Substitutions in a minibinder against a cupin domain-containing protein from Histomonas meleagridis

Target sequence: MSIKTISEGSNYTAINVGPASGISDYVLEAHGQKMQGKVFIQNALHLTGSEISYGSIPPGAQFPFFHSHKENEEVYIVIKGKGEYQVDDNVFPIEEGSVIRVGTGASRCYKNTGTEPLVIICIQTIENKEPLKTGHDAEFLQTEPKFTK

Starting minibinder sequence: QTEEEFLQEALDELDPNDPNYAQNRVLLKGLFKFFRDFFEANPNATLEEAGSYAFQPVYEAFPKESEESDKLFKRFKKIVKIVAKAFKKILAQQ

Co-folded model of the target and the binder:
Amino acid sequence: MSIKTISEGSNYTAINVGPASGISDYVLEAHGQKMQGKVFIQNALHLTGSEISYGSIPPGAQFPFFHSHKENEEVYIVIKGKGEYQVDDNVFPIEEGSVIRVGTGASRCYKNTGTEPLVIICIQTIENKEPLKTGHDAEFLQTEPKFTK
Amino acid sequence: QTEEEFLQEALDELDPNDPNYAQNRVLLKGLFKFFRDFFEANPNATLEEAGSYAFQPVYEAFPKESEESDKLFKRFKKIVKIVAKAFKKILAQQ
Repeated sequence: MSIKTISEGSNYTAINVGPASGISDYVLEAHGQKMQGKVFIQNALHLTGSEISYGSIPPGAQFPFFHSHKENEEVYIVIKGKGEYQVDDNVFPIEEGSVIRVGTGASRCYKNTGTEPLVIICIQTIENKEPLKTGHDAEFLQTEPKFTK
Repeated sequence: QTEEEFLQEALDELDPNDPNYAQNRVLLKGLFKFFRDFFEANPNATLEEAGSYAFQPVYEAFPKESEESDKLFKRFKKIVKIVAKAFKKILAQQ
């Protein structure tokens, strides 16, 4: 299983990682070790502000330890399956459509409590002191649409 | 032999003079629980599959390769091997 490049130019990259059901077929090799069910996409996309991954956790699996980050906040997006998520001492259910933000310093861990793979997107970015102000970032353009369907 | 006896045998393989001994015990206990839960939910899975999934959280916690992450991966890999050896025995007696 590998990342498919759909289209690329000097200012964009489009990829496809496949369906959520296929994430378990990815094998990441790092530090001389194979890691099943994980794929990072930041290098394929040439990202400069975030690191993004897909992970597939088999039924019954619970990660063996809690961890925290000093500088990164993380957003977890559940795209398939169900389970439980724990932040510090707070436990709550997660399912397809769940979105969890975990700030710096907080401990986190999760478990697949279902019978299907639990597939989660993890987005890591530097935690800022204030929310981003994006109200002035956009402008309207008169680019001619070229859609074919 | 009981699961707790296998866990104690695995813990006894750790070097008590290792500066990370206390943390290694915590990691081993967590990995032992991971393998147990994994095989309960996936009875036909292999030890290689269990070991491969065990590394996901380390890479999530330390996604950038560095000299420090290399040392952590080596230490974690050693502990995974100890736990996998224990589970080879557990699965064989079932």

All structures and outcomes described here are computed predictions, and none is a laboratory measurement.

1. The binder substitutions Glu65Lys and Asp70Glu leave computed binding essentially unchanged, and the starting design remains the parent sequence. Both loop position 65 and position 70 in helix 4 still lie against the target's His31, and Glu70 preserves the hydrogen bond that aspartate makes to it. This site appears to tolerate a reversed charge and a longer acid.

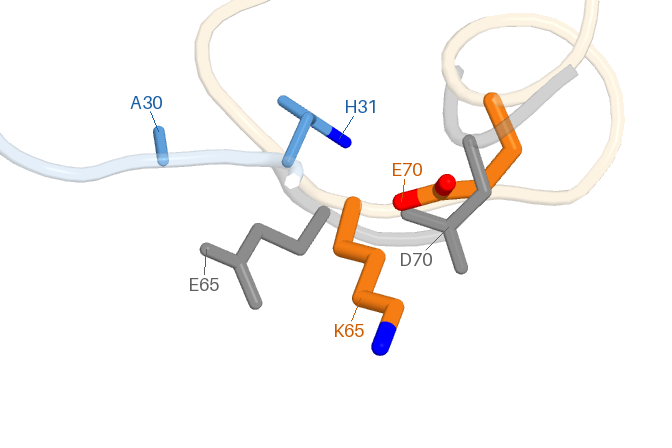
Glu65Lys and Asp70Glu beside target Ala30 and His31, with old side chains in gray, new ones in orange and target residues in blue. Each close-up shows one of several predicted models, with close polar atoms joined by dashes; the text follows the consensus of the predictions, so the two can differ.

2. Phe38Leu with Pro57Phe gives a predicted gain and becomes the parent sequence. In helix 2, Leu38 inherits the contact with target Pro58. In helix 3, proline touches target Phe63, Pro64 and Phe65, whereas Phe57 gives up Phe65 and extends to Ile57, Gln62 and Tyr110. Fuller coverage of this largely nonpolar patch is a plausible cause, although neither substitution is tested alone. Binder Asp37 also acquires a salt bridge to target Lys111.

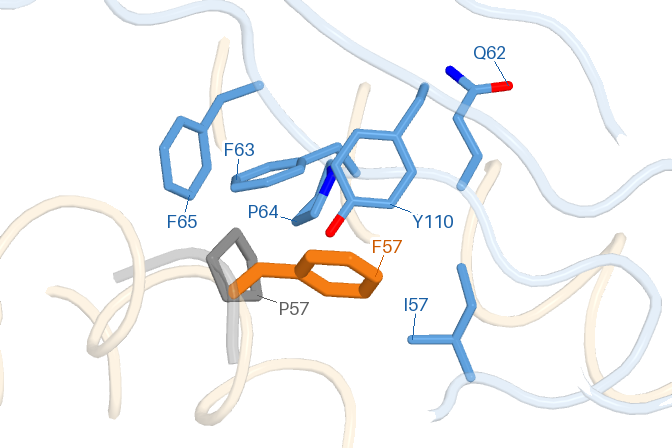
Pro57Phe with target Ile57, Gln62, Phe63, Pro64, Phe65 and Tyr110.

3. With Leu27Ile and Phe57Leu, computed binding holds steady, and the parent sequence is retained. Ile27 in helix 2 still meets target Phe65. Leu57 covers the same patch as phenylalanine except for target Pro64, which binder Val58 now touches. A sizeable hydrophobic side chain may therefore suffice at 57, with or without a ring.

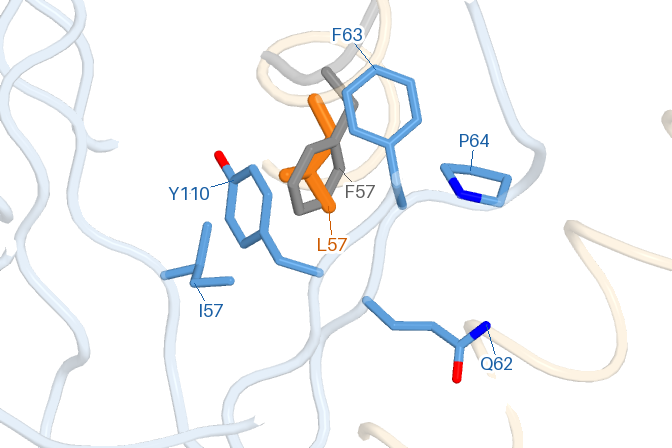
Phe57Leu with target Ile57, Gln62, Phe63, Pro64 and Tyr110.

4. Combining Leu38Glu, Ser52Val, Glu60Ile and Phe76Tyr causes a large predicted loss, and the mutant is discarded. It cannot be placed reliably on the target, so only the old contacts are informative. In helix 3, Ser52 hydrogen-bonds to the backbone of target Lys34 and Gln36, while Glu60 pairs with target Lys38 and hydrogen-bonds to Tyr110. Valine and isoleucine cannot supply these bonds. The other substitutions add polarity where the binder meets target Pro58 and Phe65. Any of these could contribute.

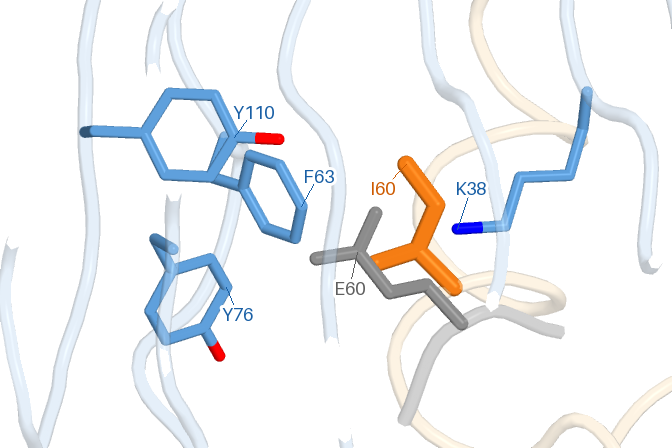
Glu60Ile with target Lys38, Phe63, Tyr76 and Tyr110.

5. Computed binding goes down sharply with Asp37Ala, Ala41Gly, Phe55Leu and Asp70Ala, so the parent sequence stands. Again, no dependable binding arrangement emerges. The alanines remove the groups that bond to target Lys111 and His31, and glycine removes the methyl resting on target Pro59. Leucine replaces the helix 3 ring that lies across target Gln33 and Met35. The effects cannot be separated.

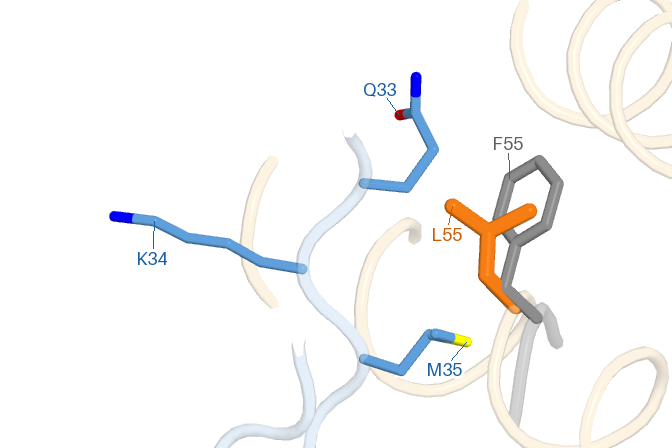
Phe55Leu with target Gln33, Lys34 and Met35.

6. The loop substitutions Asn42Arg and Glu65Arg produce a predicted loss and are dropped. Asn42 hydrogen-bonds to the backbone of target Pro59, whereas arginine only grazes Pro58 and Pro59. Arg65 gains a hydrogen bond to target His31, and the backbone bonding around binder Ser52 rearranges. Since a positive charge at 65 is tolerated in mutant 1, the missing asparagine bond is a reasonable, unproven explanation.

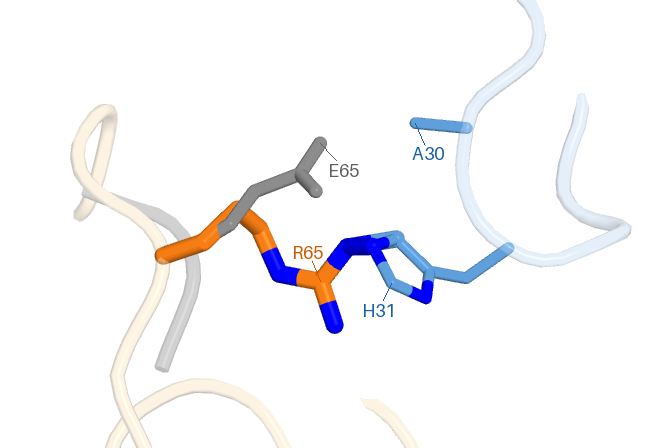
Glu65Arg with target Ala30 and His31.

7. Phe34Leu alone brings a large predicted gain and is carried forward. Both side chains touch target Ala61 from helix 2, so the direct contact does not explain the result. New contacts appear elsewhere: binder Asp37 with target Gly60, binder Phe57 with target Ala61, and binder Phe62 with target Phe65. The smaller leucine may let the binder settle more closely against this target loop.

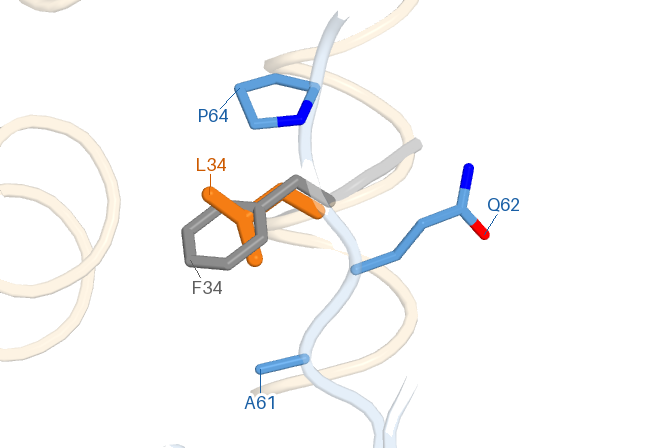
Phe34Leu with target Ala61, Gln62 and Pro64.

8. Computed binding goes up with Val58Ala and Tyr59Lys, making this mutant the parent sequence. Both positions lie in helix 3, and Ala58 still touches target Phe65. Lys59 loses tyrosine's contact with target Ala30, keeps Leu28, Met35 and Phe40, and hydrogen-bonds to His31. Lysine may suit this site because its hydrocarbon stem covers nonpolar surface while its tip remains available for polar bonds. Binder Phe73 also reaches target Met35, so the gain could have several sources.

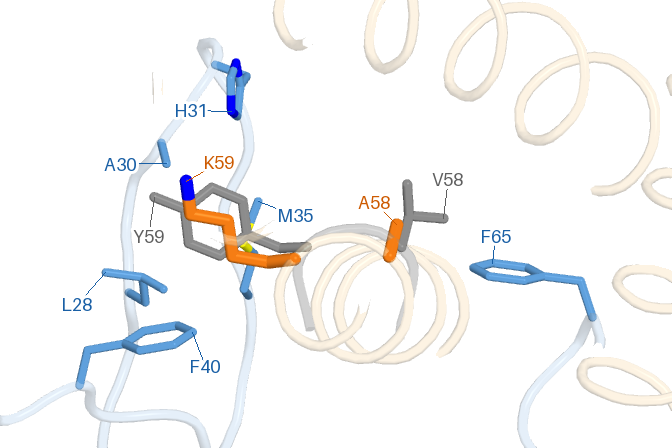
Tyr59Lys and Val58Ala with target Leu28, Ala30, His31, Met35, Phe40 and Phe65.

9. Phe55Ser, Glu60Gln, Ala61Ile and Phe73Trp together incur a large predicted loss and are not kept. Ser55 retains target Met35 but no longer reaches Gln33. The uncharged Gln60 still bonds to target Tyr110 but forfeits the Lys38 salt bridge. Ile61 keeps alanine's partners, and Trp73 adds target Gln33. Binder Phe62, Pro63 and Asp70 lose contacts, which suggests that the added bulk, the weakened anchors or both disturb the fit.

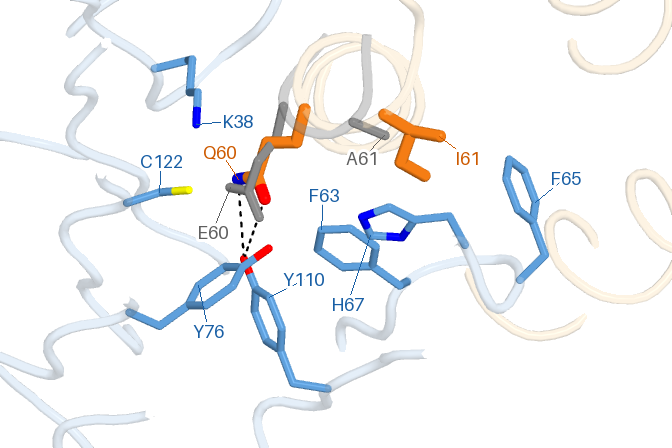
Glu60Gln and Ala61Ile with target Lys38, Phe63, Phe65, His67, Tyr76, Tyr110 and Cys122.

10. Lys33Thr, Asp37Gly, Gln56His and Lys77Arg yield a predicted gain and define the new parent sequence. In helix 3, His56 preserves glutamine's hydrogen bonds to the backbone of target Gln36 and Gly37. It loses the bond to Ser56 but lies more broadly against the target, including Gly55 to Ile57. Arg77 in helix 4 adds a bond to the backbone of target His31. In helix 2, Thr33 removes a positive charge near target Lys111, perhaps offsetting the salt bridge lost with Asp37. No single substitution can be credited.

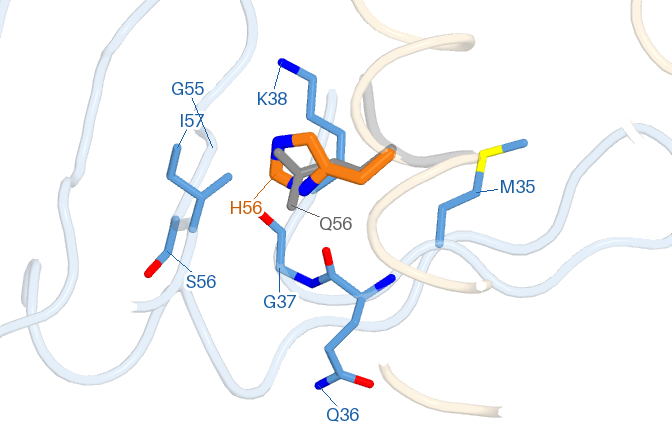
Gln56His with target Met35, Gln36, Gly37, Lys38, Gly55, Ser56 and Ile57.

11. Glu65Ser makes no appreciable difference to computed binding, and the parent sequence is unchanged. The glutamate only brushes target Ala30 and His31, and serine remains marginal beside His31. This loop position seems to contribute little.

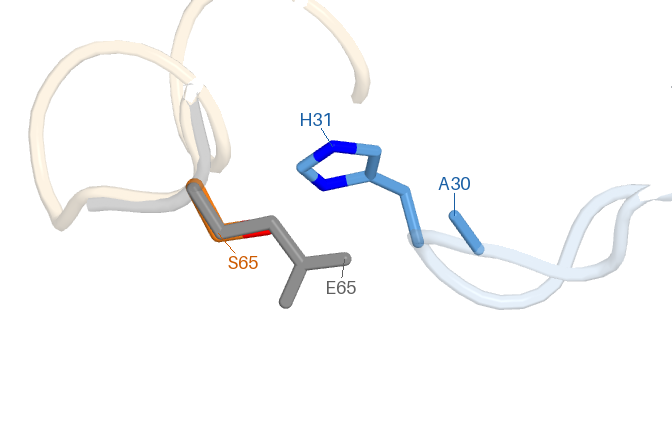
Glu65Ser with target Ala30 and His31.

12. The prediction is also level for Leu31Phe with Lys59Arg, which are not adopted. Phe31 in helix 2 meets target Pro64 as leucine does, although binder Leu34 loses its own contact there. Arg59 covers target Leu28, Met35 and Phe40 and adds Ala30, consistent with a site that accepts either long basic side chain.

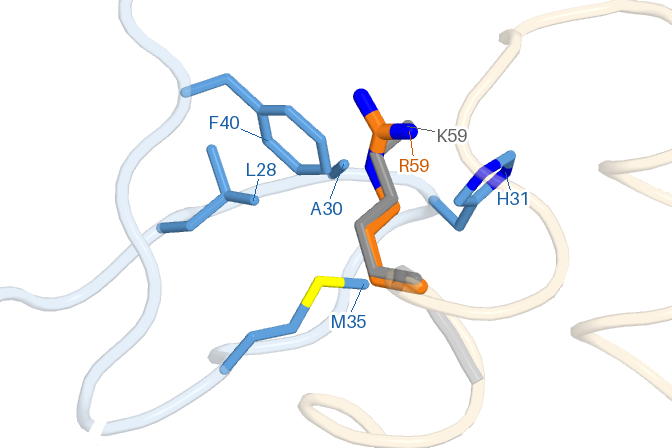
Lys59Arg with target Leu28, Ala30, His31, Met35 and Phe40.

13. With Leu27Phe, Tyr53Glu, Phe55His and Phe62Tyr, computed binding goes down steeply, and the mutant is set aside. Phe27 keeps target Phe65, but Tyr62 leaves it. In helix 3, Glu53 retains target Pro58 while losing Gln36 and Ile57, and His55 hydrogen-bonds to target Gln33 but releases Met35. Binder His56 also loses its bond to target Gln36. Replacing hydrophobic ring surface with more polar groups probably loosens this region.

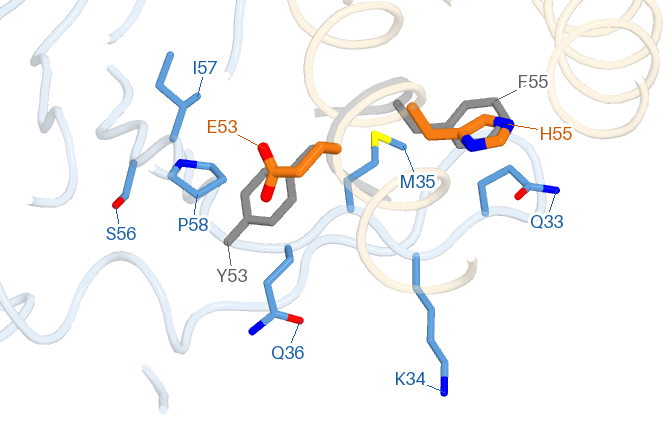
Tyr53Glu and Phe55His with target Gln33, Lys34, Met35, Gln36, Ser56, Ile57 and Pro58.

14. Leu34Phe and Glu60Met lead to a predicted loss, leaving the parent sequence in place. Phe34 touches target Ala61 and Pro64 just as leucine does, but reverses the favorable substitution of mutant 7. Met60 extends to target Tyr76 and Cys122 while giving up the Lys38 salt bridge and the Tyr110 hydrogen bond. Either substitution could be responsible, and the extra nonpolar contact evidently does not compensate.

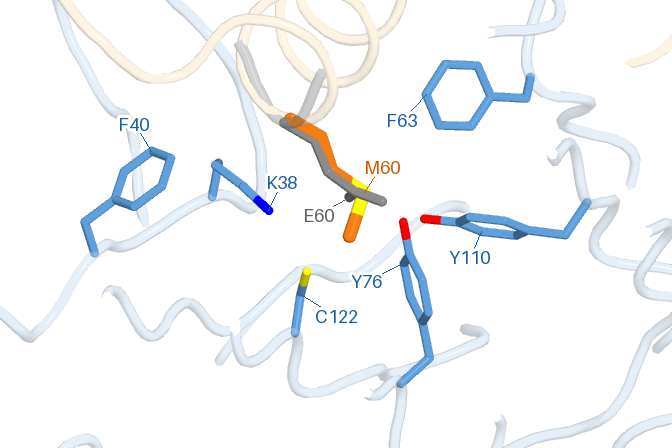
Glu60Met with target Lys38, Phe40, Phe63, Tyr76, Tyr110 and Cys122.

15. Arg77Pro is neutral for computed binding and is not carried forward. Proline loses arginine's bond to the backbone of target His31 and scarcely reaches Gln33, while binder Lys59 regains a hydrogen bond to His31. The arginine bond thus appears dispensable, even when the replacement is a residue that usually disrupts helices.

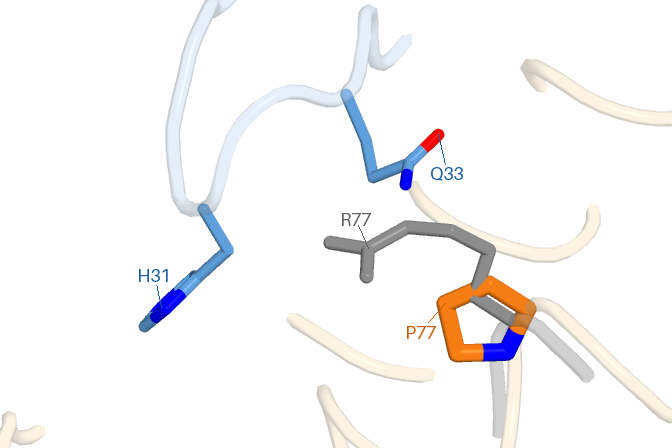
Arg77Pro with target His31 and Gln33.

The best design is mutant 10, which shows a large predicted gain over the start and a confidently modelled interface.

Final minibinder sequence: QTEEEFLQEALDELDPNDPNYAQNRVLLKGLFTLFRGLFEANPNATLEEAGSYAFHFAKEAFPKESEESDKLFKRFRKIVKIVAKAFKKILAQQ

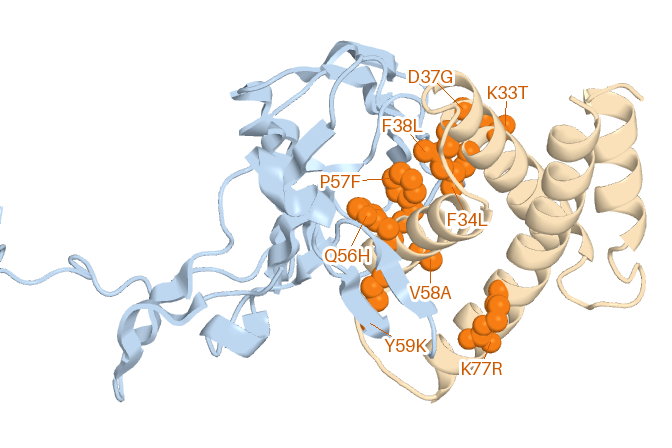
The final complex, with the target in pale blue, the binder in pale orange and side chains that differ from the start as orange spheres.

Against this target, the predictions favor hydrophobic coverage of the stretch from Ile57 to Phe65 by binder helices 2 and 3. The clearest preference is for leucine over phenylalanine at binder position 34. Phenylalanine or leucine serves at 57, supported by Leu27, Leu31, Leu38 and Phe62. Further along the interface, the favored binder has rings at 53 and 55, histidine at 56 to bond to the target backbone, and lysine or arginine at 59 across target Leu28, Met35 and Phe40.

The predictions also favor keeping binder Glu60, which engages target Lys38 and Tyr110, and Asn42, which bonds to target Pro59. Every mutant that replaces Phe55 or Glu60 shows a predicted loss, though always alongside other substitutions. With that caveat, the changes to avoid are smaller or more polar residues at 55, an acid at 53, loss of the charge at 60 and renewed bulk at 34. Binder positions 65 and 77 appear to allow considerably more freedom.